Reshaping a nanobody against a bacterial UPF0102 protein

The target is the bacterial UPF0102 protein DEW46_10435.

Target sequence: MLRLTSNELLHRQPSQASRDAIGRYGERAAARYLKRHGFRIVYRNFRVPAGELDLVAREGEELVFVEVKTRRRGHLRGRPMDAVDQAKQRKIVRAALAYLRLLGHPEIRFRFDVVEVWMSEEGRYPKCHLIREAFTMPADWRY

Starting nanobody, numbered sequentially like the target: DVQLQASGGGSVQAGGSLRLSCVASQNIDGFLGMGWYRQVPGSQRERVALILIGDTEYAGSVEGRFTISRDNAKNSIYLQMNNLKPEDSAVYYCRAARLGVYWGQGTQVTVSS

The two are predicted to dock like this:
Amino acid sequence: MLRLTSNELLHRQPSQASRDAIGRYGERAAARYLKRHGFRIVYRNFRVPAGELDLVAREGEELVFVEVKTRRRGHLRGRPMDAVDQAKQRKIVRAALAYLRLLGHPEIRFRFDVVEVWMSEEGRYPKCHLIREAFTMPADWRY
Amino acid sequence: DVQLQASGGGSVQAGGSLRLSCVASQNIDGFLGMGWYRQVPGSQRERVALILIGDTEYAGSVEGRFTISRDNAKNSIYLQMNNLKPEDSAVYYCRAARLGVYWGQGTQVTVSS
Repeated sequence: MLRLTSNELLHRQPSQASRDAIGRYGERAAARYLKRHGFRIVYRNFRVPAGELDLVAREGEELVFVEVKTRRRGHLRGRPMDAVDQAKQRKIVRAALAYLRLLGHPEIRFRFDVVEVWMSEEGRYPKCHLIREAFTMPADWRY
Repeated sequence: DVQLQASGGGSVQAGGSLRLSCVASQNIDGFLGMGWYRQVPGSQRERVALILIGDTEYAGSVEGRFTISRDNAKNSIYLQMNNLKPEDSAVYYCRAARLGVYWGQGTQVTVSS
């Protein structure tokens, strides 16, 4: 039985470059999935000091703010994704309100969706799952 | 910095038409949106029309009479104004949104009775 060296233990943590590459892969997969399912991608990676939006899309008359979550396969299959926590939801809503303000305060319906990207351990065929209206704007926040 | 040049204003009798143009100093493909606003002295600028990716929106007072359009090859937007009324008289401003908001200099529209 081989013992792990100190150097091998240090290599168990993913690098920042590796996490960035996984995130970009997940966003591209989500965008392809959404386009195949009738969405139009209108903006990617919107960032303001208050928060960020992974994808902004349209489905028909609705503007859809999409959070992309990427998961590695090898955990329980079919398990529902963990909810976007409240702190993250607040950042997404702040970024969405900033986006709408920049557009000139349109009278447009909007919602917050999540796309879960399940990476294959082989990396060939990511599976995507759309969760429509994954969360809503807090009641004490108004557009 | 985005510079916007609005043009096409002038004087016209009620019922007439004008076409406003707004040329951006750079490629507008990456803009979040563009639009037209108008202002009479002593009032705030009011939104007239917005053009977004996949959508257009108009103030109720101009709907059916005004049409906003976009030409990416010319880095321009336009406002076709038909059936003009005296209450449409104002300075018209072009607005563009990226990660900031940019305004053009105004162009005067005057509609006589």

All structures and outcomes here come from a prediction model and may not match real binding.

What happens with I53L and D55E, two conservative substitutions in the nanobody's CDR2? The pair is predicted to be very damaging. Ile53 rests on the target's Val42 and Asp55 forms a salt bridge with its Arg58, but the variant cannot be placed reliably. Hydrophobicity and charge are preserved, so shape or reach may matter, though either substitution could be responsible.

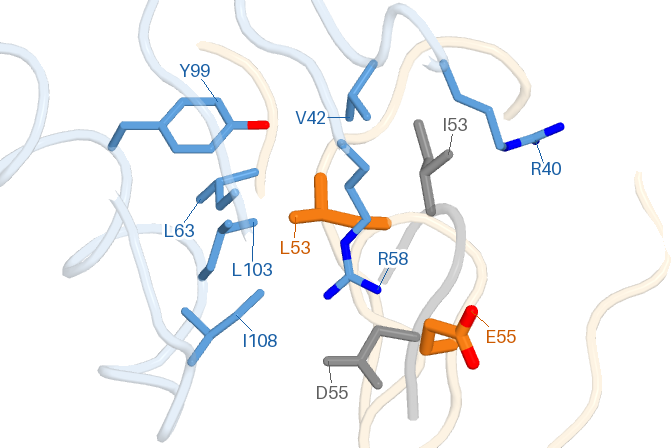
I53L and D55E near the target's Val42 and Arg58, with old side chains gray, new ones orange and target residues blue. Here and below, any dashes link polar atoms that lie close in one sampled model; the description keeps to bonds found in a majority of the models.

How does G100D in CDR3 fare? It is less likely to bind, by the model, and the starting sequence remains the working design. Gly100 grazes the target's Leu102, while aspartate makes no consistent contact. The nanobody's Leu32 gains packing on the target's Phe46, so the contacts offer little explanation.

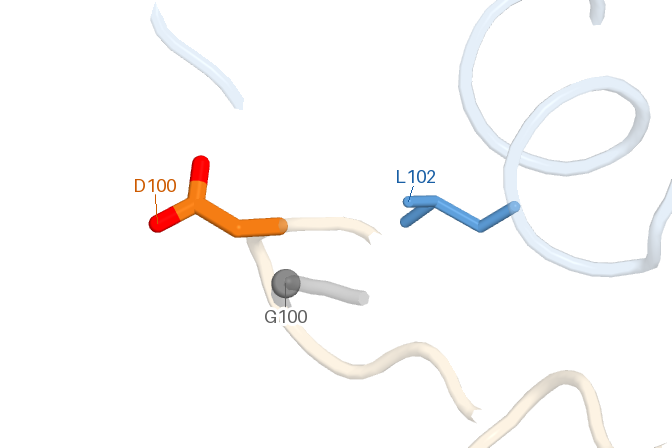
G100D with the target's Leu102.

What about G30L and L32F in CDR1, together with L50T in CDR2? This variant is predicted to bind much worse. Originally, Gly30 brushes the target's Tyr43, Leu32 nestles against its Tyr43, Tyr99 and Leu102, and Leu50 lies on its Gly104 and Pro106. No convincing complex emerges afterward, perhaps because two hydrophobic contact sites change shape at once.

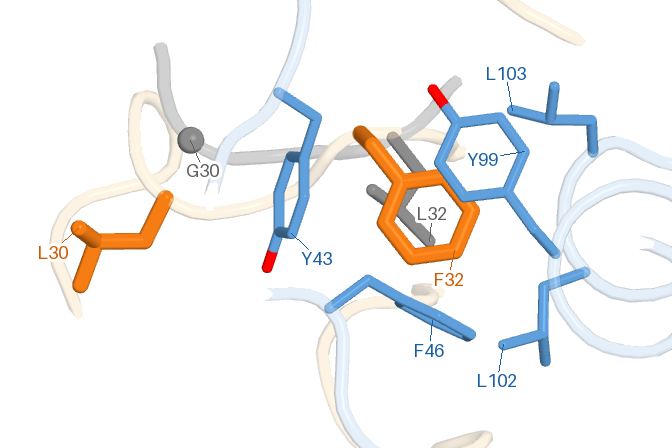
L32F and G30L with the target's Tyr43, Phe46, Tyr99 and Leu102.

And if L32F is paired with L50Y? The model again finds binding far less likely, with no dependable placement. Rings replace the leucines that meet the target's Tyr43 patch and Pro106 loop, and may be too bulky. L32F is common to this step and the previous one, but it is never tested alone.

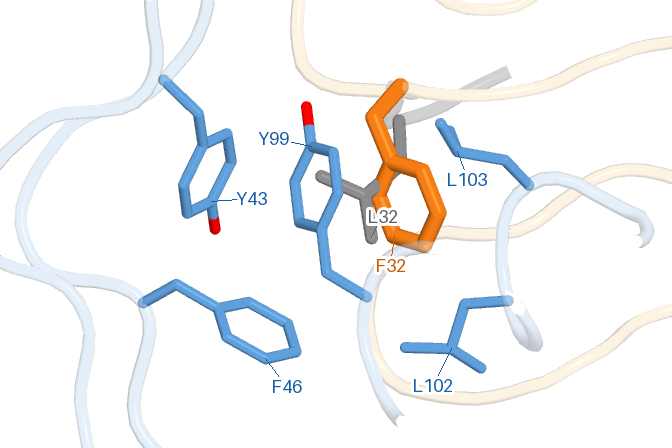
L32F, laid onto the earlier design's pose, with the target's Tyr43, Tyr99 and Leu102.

Where do G30L and L52N lead? They are predicted to be highly damaging, leaving the binding arrangement uncertain. Leu52 in CDR2 covers the target's Leu103 and Pro106, a nonpolar surface that probably suits asparagine poorly. Losing the flexible glycine near the target's Tyr43 could also contribute.

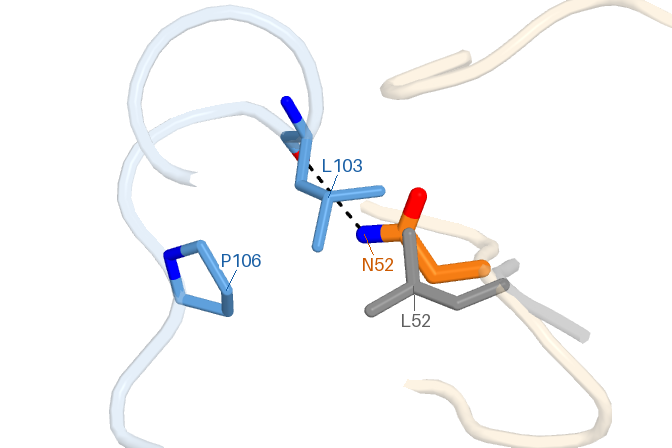
L52N with the target's Leu103 and Pro106.

What do L52W, E57R and R95F do together? Predicted binding is much worse. Besides enlarging residue 52, the step replaces Glu57 in CDR2, which packs on the target's Pro106 and Glu107 and hydrogen bonds to the latter's backbone. It also removes Arg95 in CDR3, which bonds to the target's Leu102 backbone, something a phenylalanine side chain cannot do. Arginine at 57 might relieve repulsion from Glu107, but the model finds no trustworthy complex in which to check.

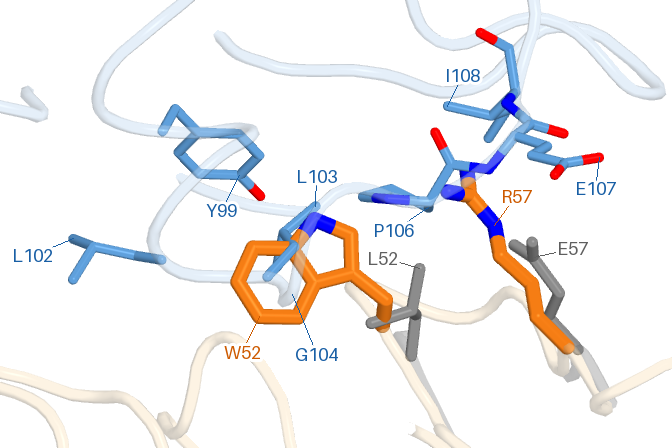
L52W and E57R, laid onto the earlier design's pose, with the target's Leu103, Pro106 and Glu107.

How does the nanobody respond to L52Y, I53N and L99M? It is predicted to bind better, and this variant becomes the working design. Tyr52 keeps leucine's contacts with the target's Leu103 and Pro106. Asn53 stays on the target's Val42 and adds a backbone hydrogen bond with its Arg40. The nanobody's Asp55 also gains a salt bridge to Arg40, while losing its packing on Arg58.

In CDR3, residue 99 trades a faint touch on the target's Tyr43 for equally faint ones on its Arg47, Val48 and Leu102. The new polar links are a plausible source of the gain, though no single substitution can take the credit.

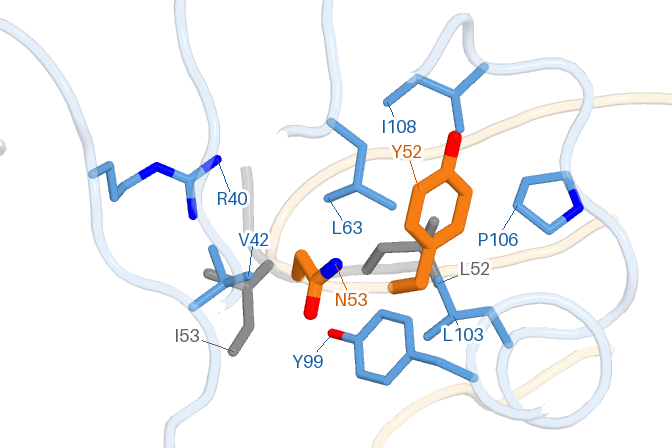
I53N and L52Y with the target's Arg40, Val42, Leu103 and Pro106.

What is the effect of A97V in CDR3? On its own, it is predicted to be severely damaging. Both alanine and valine sit against the target's Leu102, but the nanobody's Arg95 loses a hydrogen bond it makes in the working design to the target's Arg101 backbone. The two extra methyl groups may nudge CDR3 out of position against this helix.

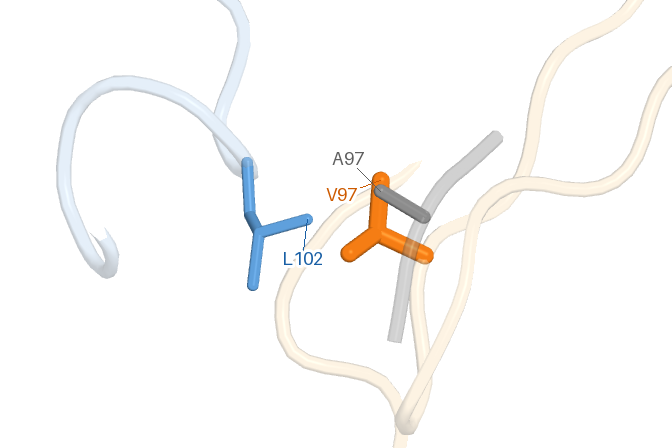
A97V with the target's Leu102.

What comes of Y52W with R98P? The variant is far less likely to bind, by the model, which cannot settle on a placement. Tyr52 lies across the target's Leu103 and Pro106, where tryptophan may be too large, consistent with the earlier variant containing it. Arg98 only skims the target's Leu102, but proline could distort the CDR3 backbone.

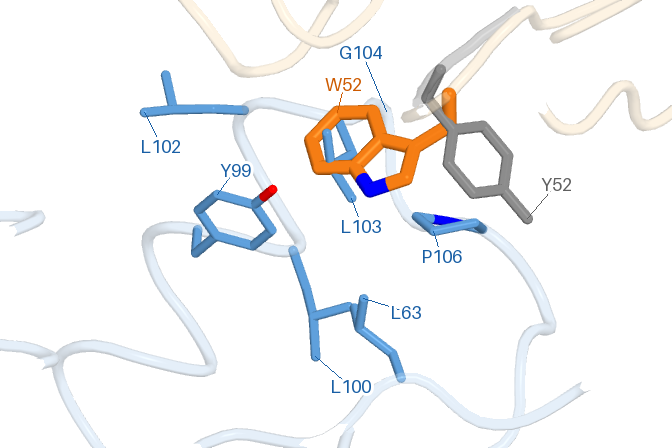
Y52W, laid onto the earlier design's pose, with the target's Leu103, Gly104 and Pro106.

How do L50I and G100E compare with the working design? They are predicted to be advantageous, and both are carried forward. Ile50 packs on the target's Gly104 and Pro106 just as leucine does, and Glu100 brushes its Leu102 just as glycine does, so these contacts do not explain the gain. The result does suggest that negative charge alone was not the trouble with G100D.

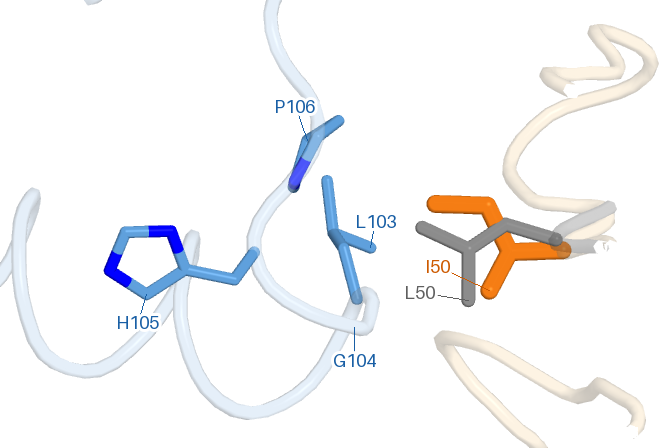
L50I with the target's Leu103, Gly104, His105 and Pro106.

What follows from Y52R and E57S? The model predicts much worse binding and yields no reliable complex. Arginine puts a charge where tyrosine covers the target's Leu103 and Pro106. Serine is probably too short to reproduce the packing of Glu57 along the target's Pro106 and Glu107. Either change could loosen the hold on this loop.

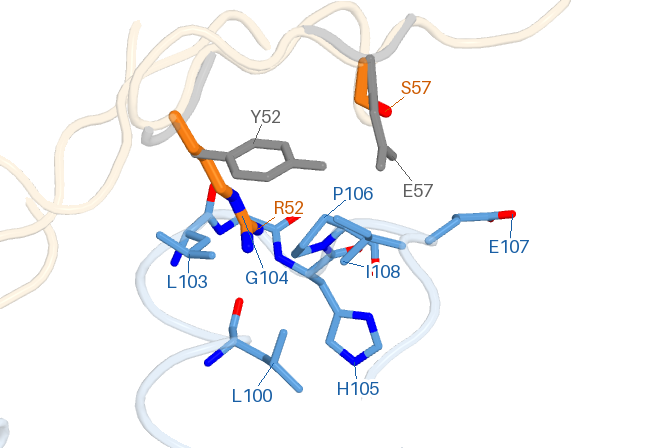
Y52R and E57S, laid onto the earlier design's pose, with the target's Leu103, Pro106 and Glu107.

What if I50L is combined with N53P and M99R? This step is predicted to be damaging. Leu50 keeps its loop contacts and adds the target's Leu103. Pro53 still meets the target's Val42, but loses the hydrogen bonds that Asn53 now makes with its Arg40 and Tyr99, and the nanobody's Asp55 loses its salt bridge to Arg40. Met99, which rests on the target's Phe46 in the working design, gives way to an arginine that hardly reaches the target's Leu102. These losses probably outweigh the added packing.

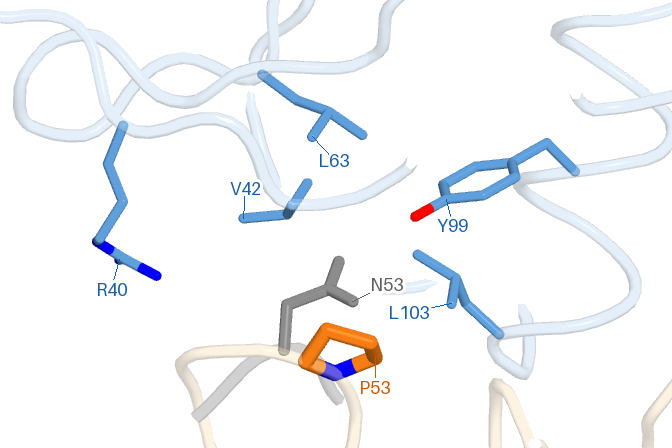
N53P with the target's Arg40, Val42 and Tyr99.

And I50L with E57H and M99E? By the model, this combination is much less likely to bind. Leu50 keeps the same partners as isoleucine. His57 still touches the target's Glu107, but loses both the backbone hydrogen bond and the packing on Pro106. Glu99 leaves the target's Phe46 and only grazes its Leu102. Weaker contact in two places may explain the result, although the return to Leu50 could contribute here and in the previous step.

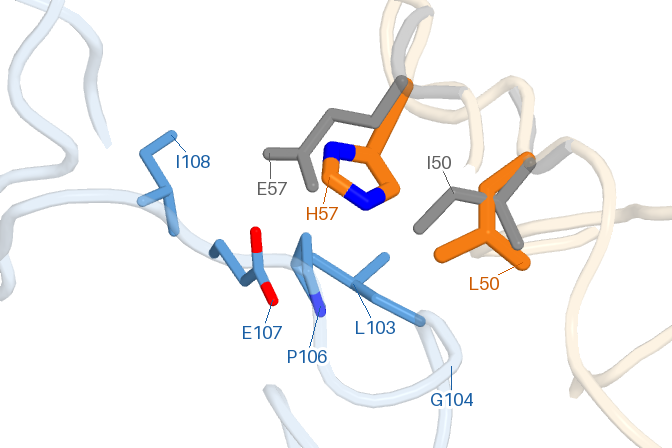
I50L and E57H with the target's Gly104, Pro106 and Glu107.

What do G33V, N53L and D55W bring? The design is predicted to bind worse. Val33 in CDR1 turns a light touch into packing on the target's Leu103. Leu53 lies against the target's Val42, Tyr99 and Leu103, and backbone hydrogen bonds link nanobody residues 53 and 54 to the target's Arg58. Trp55 spreads over the target's Arg58, Glu61, Leu63 and Ile108, hydrogen bonding to Glu61.

In exchange, the hydrogen bonds from residue 53 to Arg40 and Tyr99 disappear, as do both salt bridges from Asp55. The nanobody's Ile50 also leaves the target's Gly104 and Pro106, and its Leu32 leaves Phe46. The added bulk seems to shift the nanobody, creating new contacts at the expense of established ones.

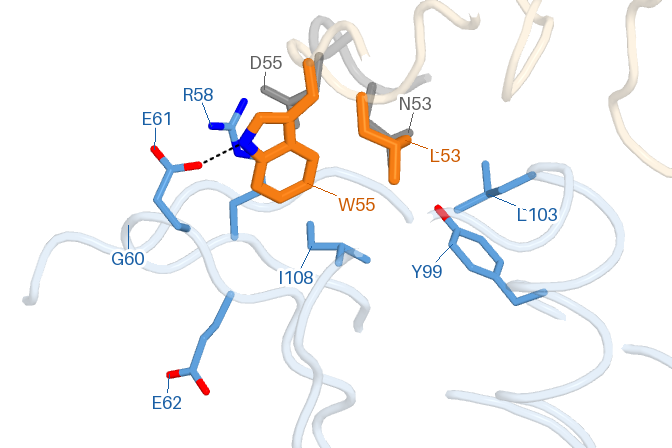
N53L and D55W with the target's Arg58, Glu61, Tyr99, Leu103 and Ile108.

What does D55S do by itself? It is more likely to bind, by the model, and joins the working design. Salt bridges to the target's Arg40 and Arg58 give way to a hydrogen bond with Arg58, and the nanobody's Asn53 loses its bond to the target's Tyr99. The contacts do not explain the improvement, though a small neutral side chain may be less costly to shield from water.

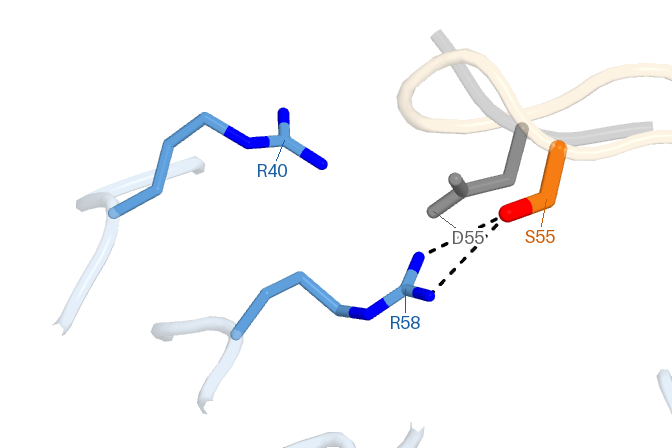
D55S with the target's Arg40 and Arg58.

The best design overall carries L50I, L52Y, I53N, D55S, L99M and G100E. It is predicted to bind far better than the starting nanobody, and the model is confident in its interface.

Final sequence: DVQLQASGGGSVQAGGSLRLSCVASQNIDGFLGMGWYRQVPGSQRERVAIIYNGSTEYAGSVEGRFTISRDNAKNSIYLQMNNLKPEDSAVYYCRAARMEVYWGQGTQVTVSS

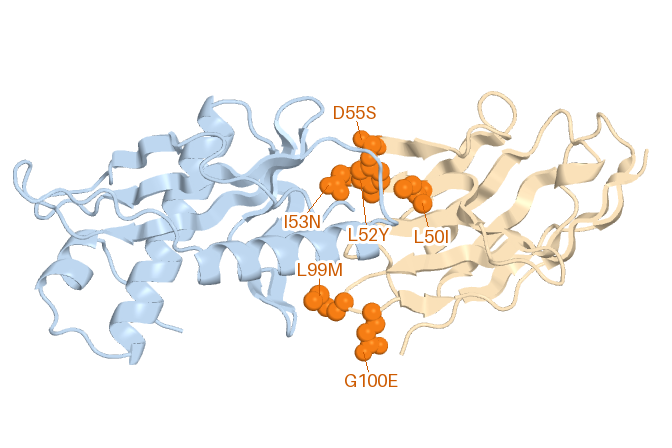
The whole final complex, with the target pale blue, the nanobody pale orange and side chains that differ from the start as orange spheres.

So what does this target want? The predictions favor closely fitting nonpolar side chains around its helix and the following loop. On the nanobody, that means Leu32 against the target's Tyr43, Tyr99 and Leu102, a small Ala97 against Leu102, Ile50 on Gly104 and Pro106, and Tyr52 across Leu103 and Pro106. The nanobody's Met99 adds a flexible hydrophobic contact with the target's Phe46.

Polar residues anchor this packing to the target's backbone: the nanobody's framework Arg47 bonds to Gly104 and His105, its Arg95 to Arg101 and Leu102, and its Glu57 to Glu107. Along the target's strands, the model favors designs with Asn53 beside Arg40 and Val42, and a small polar Ser55 beside Arg58.

The clearest things to avoid, by these predictions, are valine at nanobody position 97 and aspartate at 100, each tested alone. Variants with phenylalanine at 32, with tryptophan, asparagine or arginine at 52, or without Glu57 also fare poorly, though always alongside other substitutions. Extra contacts and salt bridges do not by themselves bring better predicted binding.